Substitutions in a nanobody against a Paraburkholderia RNase A-like domain

The starting design was a 113-residue nanobody (VHH), modelled against an RNase A-like domain-containing protein from Paraburkholderia.

Target sequence: MEHEARTLNGTGGHTLLKHVGKDEAWLRQRLKDEPWIPAATSFKDQRTAERAISEVMMADADRIRLWARSTGMRAPLRITKHVSEDIGYGIVRKTGGLVMGNKVLVVLKGETYNGMPYYVLTAFVDL

Starting design: DVQLQASGGGSVQAGGSLRLSCVASQNTDEFESMGWYRQVPGSQRERVALIYLGEIYYAGSVEGRFTISRDNAKNSIYLQMNNLKPEDSAVYYCRAYYDKVYWGQGTQVTVSS

Modelled complex:
Amino acid sequence: MEHEARTLNGTGGHTLLKHVGKDEAWLRQRLKDEPWIPAATSFKDQRTAERAISEVMMADADRIRLWARSTGMRAPLRITKHVSEDIGYGIVRKTGGLVMGNKVLVVLKGETYNGMPYYVLTAFVDL
Amino acid sequence: DVQLQASGGGSVQAGGSLRLSCVASQNTDEFESMGWYRQVPGSQRERVALIYLGEIYYAGSVEGRFTISRDNAKNSIYLQMNNLKPEDSAVYYCRAYYDKVYWGQGTQVTVSS
């Protein structure tokens, strides 16, 4: 939690800070700027994003621990989980509509930070 | 403001190799995406390779021949280009997305038959 929170506000968390509270115009522009992504999304707010990330991390704590000790740690760990409430929204490229979402993708980077062997690189609402 | 500097272009014979470098003004893990585009005169820039949140994507025309990689200690990404073909000749641009799109200067790659 503390490590993830610092990462979100430090070198590894800039993406999460940029994907909070975004409006529809920003989401549509992002789809134009990043032609390879299937959706542009945003968390509702910072507190909601932090709770969602914490829920995902706690649910997969054992998997994260095993990954952090493995030779595969050089590849980022991607964890997708549904959480109990809608925590964000976005626009899916194929359908074009704005929809709510409760699925969260957390990406961990296997690089030592603040005494931990990994940090939260970013997270976003997965649609 | 993000600054990107690309280098490593040059002339090679078909079948040869080149390695492009792009140095960023900040840690490359801070970018949502970072990669390479290329442009031939009279055409729009086309996507070559991308690192997006740790996932790697290639244009079909270069898959299996080009490899994108990252060195965070040097704030850099690389494009290893093997088995080069004349159609790979272009100006290659480094591109990153941080809060918006940023472009580096181009570096010329010329592949002769």

All structures and binding outcomes here were computed, not measured. Numbering is sequential along each chain and follows no antibody scheme.

All three binder loops met the target. In CDR1, D29 formed a salt bridge with target K109, E32 paired with target R30 and hydrogen-bonded to target H19, and S33 hydrogen-bonded to target E34. In CDR2, L50, Y52 and L53 lay against target W36, I37 and F124, respectively, with framework R47 also beside W36. In CDR3, R95, Y97 and V101 gathered around the target's acidic D33 and E34.

Trial 1. Versus the starting design, E55Y was predicted to bind about equally well. Binder E55, in CDR2, had only grazed target R78. In a shifted pose, the tyrosine rested against target P76 and R78 and hydrogen-bonded to the P76 backbone. The added contacts brought no clear benefit, and the starting design remained the current lead.

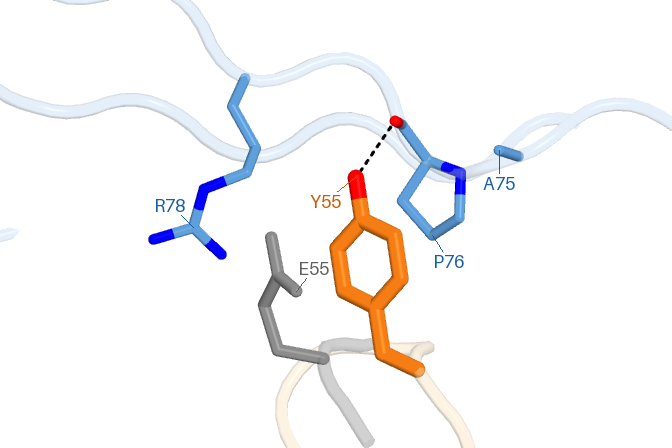
E55Y near target A75, P76 and R78, with the old side chain gray, the new one orange and target residues blue. Only one of the repeated predictions is pictured each time, with dashes for its possible hydrogen bonds; some don't hold up in repeat predictions, and the text doesn't count them.

Trial 2. Y52D was computed to be strongly unfavorable for binding. Binder Y52 had leaned on target I37, and the aspartate variant could not be placed reliably. A charged group beside that hydrophobic side chain would probably be costly to strip of water. The substitution was dropped.

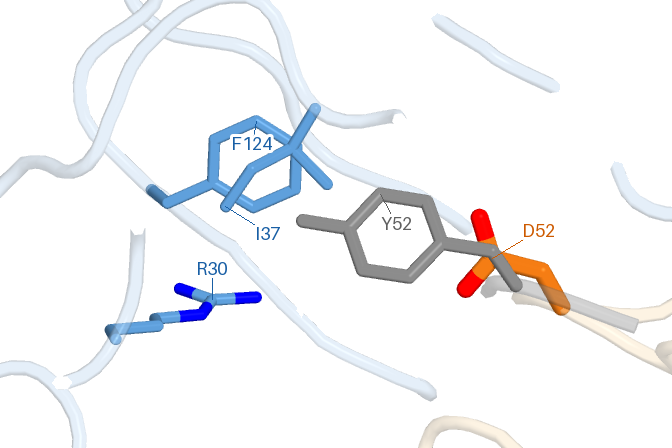
Y52D with target R30, I37 and F124.

Trial 3. The L53W variant was predicted to keep roughly the affinity of the current lead. Binder L53 had touched target F124 and made a backbone hydrogen bond with target R78, whereas tryptophan lay against target L121 and T122. One set of strand contacts apparently made up for the other, and the lead stood.

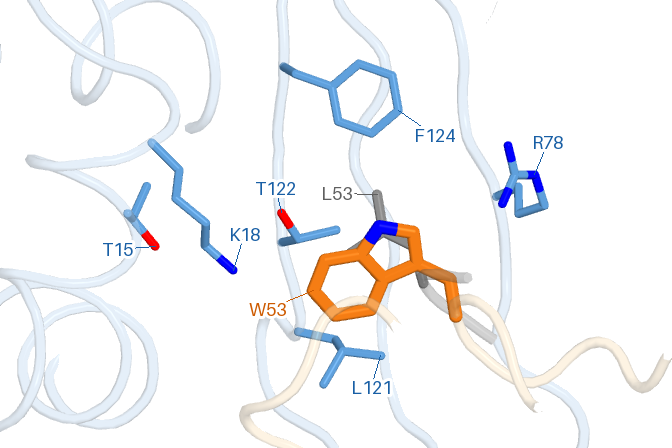
L53W with target R78, L121, T122 and F124.

Trial 4. Modelled affinity following G54T was essentially unchanged. Glycine and threonine at this CDR2 position both only brushed target R78, so the small neutral side chain seemed to find no useful partner. Glycine stayed.

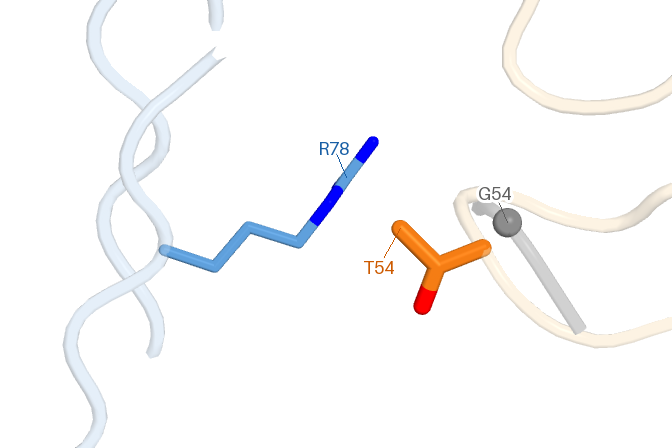
G54T beside target R78, with the old binder laid onto the new pose.

Trial 5. E32Q with L53W rendered the binder far less potent in the prediction, and the pair was discarded. No reliable pose emerged to show what became of binder E32's bonds to target H19 and R30, or binder L53's contacts with target R78 and F124. Since L53W alone had been neutral, the likely cause was removal of the negative charge facing R30, though a joint effect was possible.

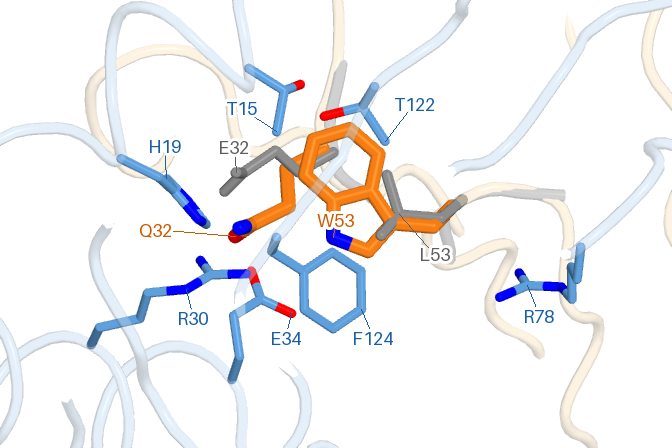
E32Q and L53W laid onto the earlier design's pose, with target H19, R30, R78 and F124.

Trial 6. Versus the current lead, Y52F with L53N was predicted to bind about as well, and was not kept. Phenylalanine preserved the contact with target I37, suggesting that the tyrosine hydroxyl was dispensable. Asparagine gave up leucine's closer contacts and only skimmed target R78, T122 and F124, at no evident net cost.

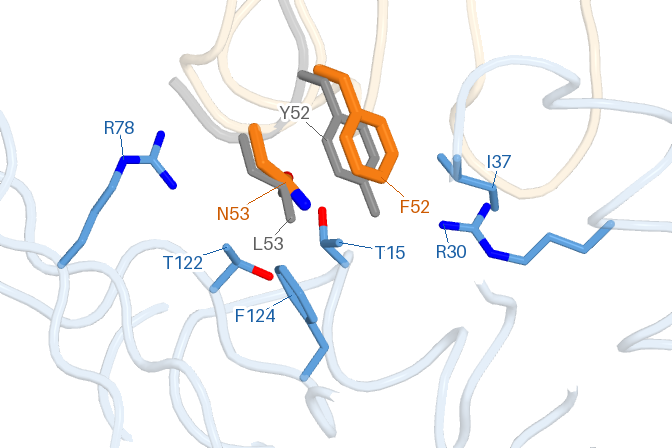
Y52F and L53N with target I37, R78, T122 and F124.

Trial 7. G54D was computed to be favorable for binding. Where glycine had hardly reached target R78, aspartate settled against target P76 and K109 and formed a salt bridge with the lysine, as the pose shifted. Threonine had done nothing here, so the gain plausibly came from bringing a negative charge to a basic patch. This variant became the current lead.

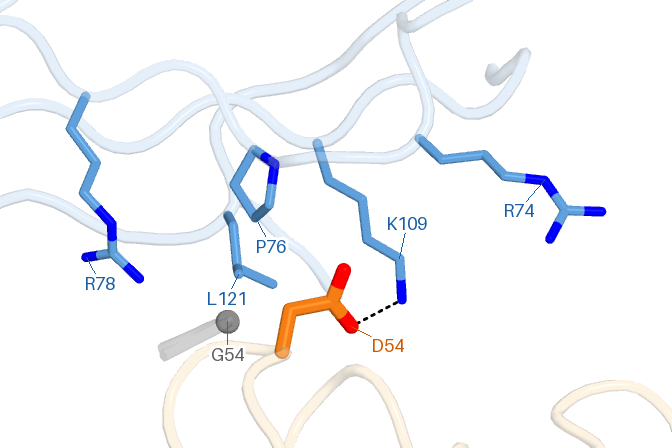
G54D with target R74, P76, R78 and K109.

Trial 8. The variant carrying E30N and Y98S was expected to retain about the same affinity. In CDR1, position 30 exchanged contact with target T11 for a backbone hydrogen bond with target K18. In CDR3, Y98 had packed against and hydrogen-bonded to target H14, while serine touched K18 instead. These exchanges appeared to balance, and the lead was unchanged.

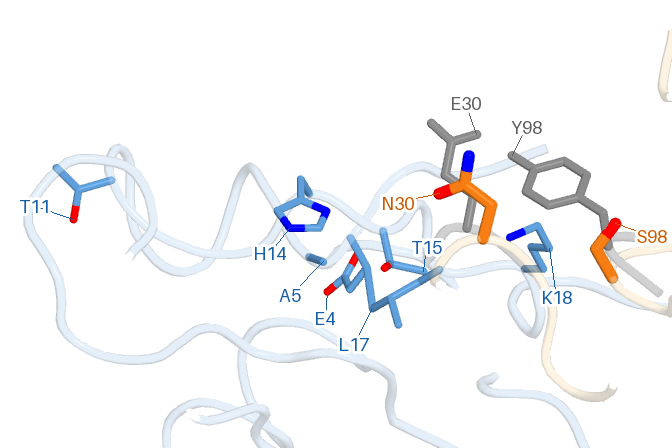
E30N and Y98S with target T11, H14 and K18.

Trial 9. Predicted affinity following Y57M turned out higher. Binder Y57, in CDR2, had made no consistent contact, but methionine lay against target W36, and binder R95 also gained contact with that ring. A flexible, nonpolar side chain probably fitted the indole more easily than a rigid tyrosine could. Y57M joined G54D in the current lead.

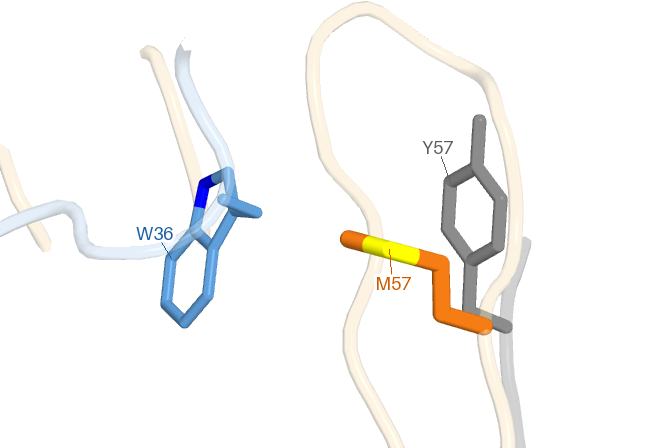
Y57M beside target W36.

Trial 10. E30D left the binder about equally potent in the model. Both the longer and the shorter acid made only glancing contact with target K18, which suggested that side-chain reach mattered little there. The lead kept E30.

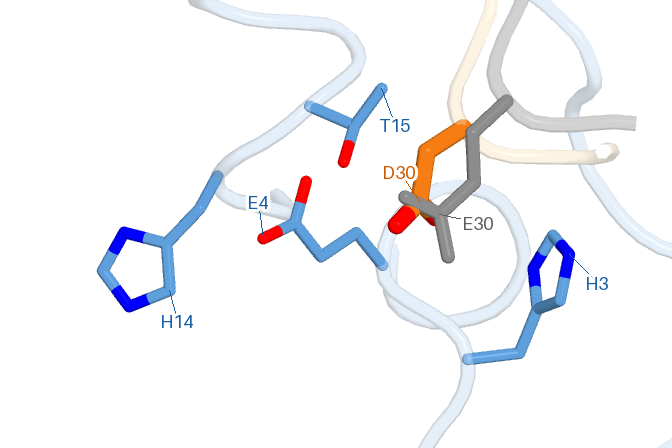
E30D with target H3, E4, H14 and T15.

Trial 11. Versus the current lead, M57V with D99Y was predicted to bind worse, and was dropped. Valine lost methionine's contact with target W36. In CDR3, D99 had grazed target K18 and W26; tyrosine pressed against K18, while binder Y98 lost its backbone hydrogen bond with that lysine. Either valine's short reach or the disturbed loop could have been responsible.

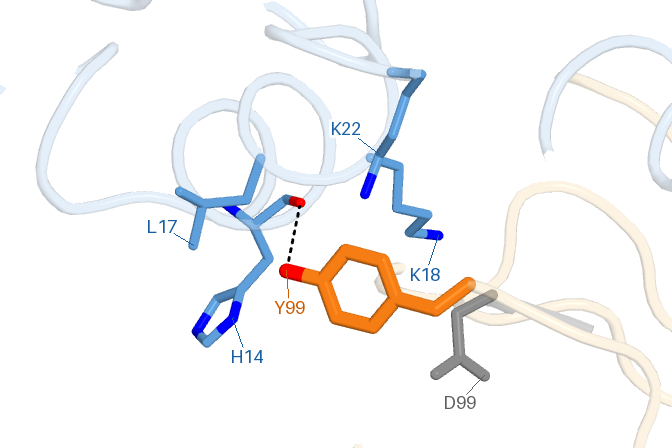
D99Y with target H14, L17, K18 and K22.

Trial 12. Y52N had no clear computed effect on binding and was not adopted. Binder Y52 had by now covered target W36 and I37, whereas asparagine scarcely reached W36. Elsewhere, binder D29 gained contact with target L121, and binder E32 no longer sat close to the like-charged target E34. Tolerance of asparagine suggested that Y52D had suffered from its charge more than from losing the ring, although the two were tried on different leads.

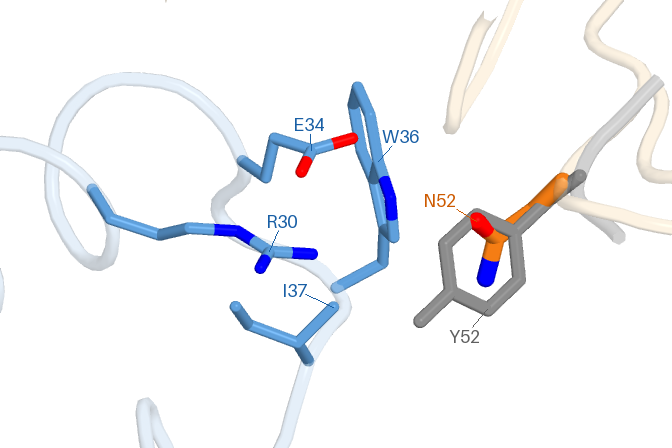
Y52N with target R30, E34, W36 and I37.

Trial 13. The variant combining L53V, R95L and Y97S was predicted to hold about the same affinity, and the lead stood. In a shifted pose, position 53 moved from target F124 to target V107 and T122. L95 still touched target W36 but lacked arginine's salt bridge with target E34 and hydrogen bond to the target D33 backbone. S97 replaced packing against D33 and E34 with hydrogen bonds to target K18 and E34. Binder R47 and M57 left W36, while binder S33 and Y37 engaged it, so the rearrangement seemed to offset its own losses.

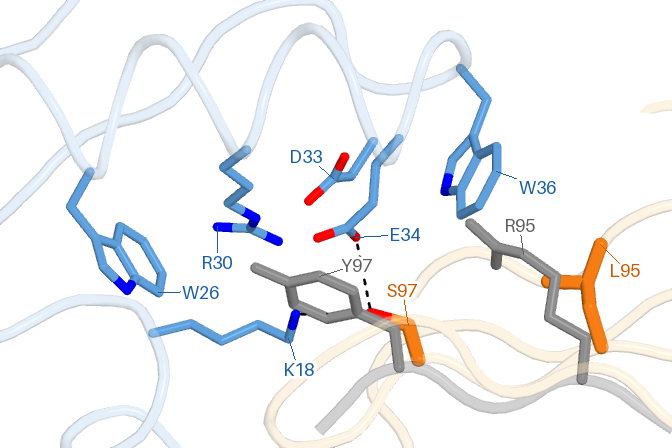
R95L and Y97S with target K18, D33, E34 and W36.

Trial 14. Modelled affinity following E32D and L53I was higher, and both entered the current lead. Binder D32 kept the salt bridge with target R30 and added one with target K18, though it remained near the acidic target E34. Isoleucine retained leucine's contact with target F124 and also reached target V107 and T122. Binder D54 gained a salt bridge with target R78, and binder D29 touched target L121. The shorter acid may have fitted better between two basic residues, and the β-branched side chain better against the strands, but their contributions were not separated.

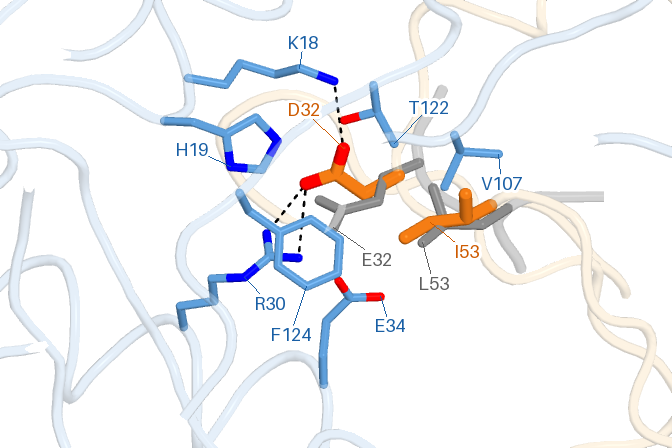
E32D and L53I with target K18, R30, V107, T122 and F124.

Trial 15. E30D, I53L and Y98G together made the binder much less potent in the prediction, and none was kept. The pose shifted, and position 30 moved from target T11 to target H14. Leucine held target F124 and made a backbone hydrogen bond with target R78, but lost target V107 and T122. Glycine gave up tyrosine's contacts with H14 and only brushed target K18. Since E30D alone had been neutral earlier, reduced strand packing, a more flexible CDR3, or both seemed the likelier causes.

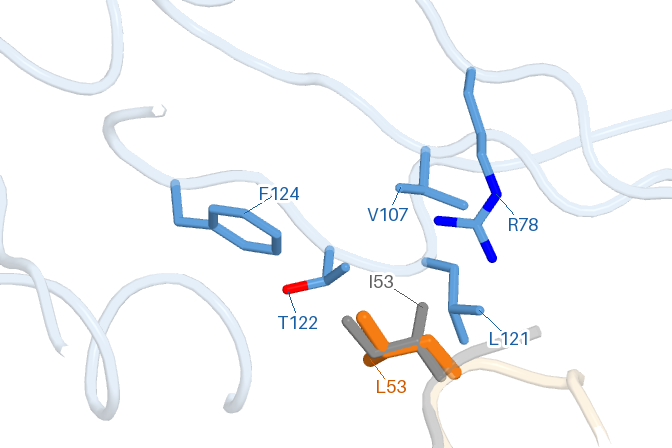
I53L with target R78, V107, T122 and F124.

Trial 16. Versus the current lead, the combination of E30D, M34I and Y97F was predicted to bind better, and all three were carried forward. Binder F97 kept tyrosine's contacts with target R30, D33 and E34 and added target W26, perhaps because a less polar ring suited that tryptophan. D30 kept the backbone hydrogen bond with target K18 but left target T11. Position 34, in CDR1, made no consistent contact before or after. Binder D29 gained packing against target K109, while binder E55 lost a salt bridge with target R78. No single substitution could be credited.

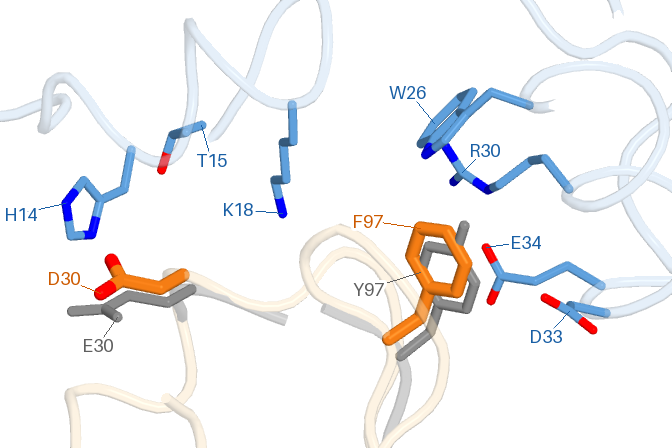
E30D and Y97F with target K18, W26, R30, D33 and E34.

The best design overall carried E30D, E32D, M34I, L53I, G54D, Y57M and Y97F. It was predicted to bind far better than the start, with a confidently modelled interface.

Final design: DVQLQASGGGSVQAGGSLRLSCVASQNTDDFDSIGWYRQVPGSQRERVALIYIDEIMYAGSVEGRFTISRDNAKNSIYLQMNNLKPEDSAVYYCRAFYDKVYWGQGTQVTVSS

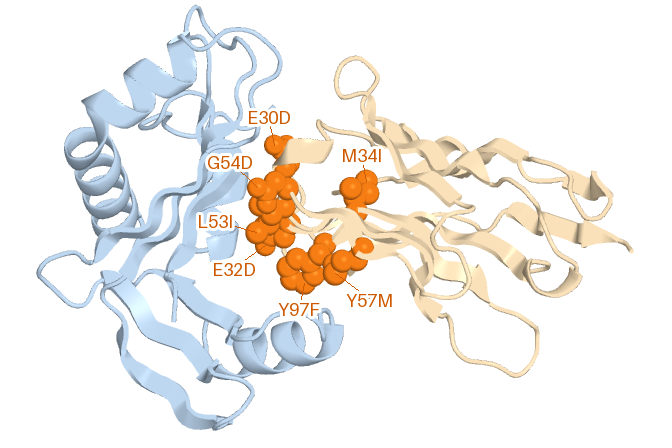
The final complex, with the target pale blue, the binder pale orange and side chains that differ from the start as orange spheres.

The predictions favored acidic binder residues facing the target's basic ones: D29 at K109, D32 between K18 and R30, and D54, which paired first with K109 and finally with R78. They also favored nonpolar packing, with binder M57 on target W36, binder I53 across target V107, T122 and F124, and binder F97 against target W26, R30, D33 and E34. Only G54D and Y57M showed gains on their own. Hydrogen bonds from binder S33 and R95 to target E34 and D33 rounded out the interface.

Binder positions 30 and 55 tolerated change, and position 52 accepted the neutral residues tried. The predictions argued against aspartate at 52 and, probably, against removing the charge at 32. Valine at 57, tyrosine at 99 and glycine at 98 also warranted caution, though each was disfavored only in combination.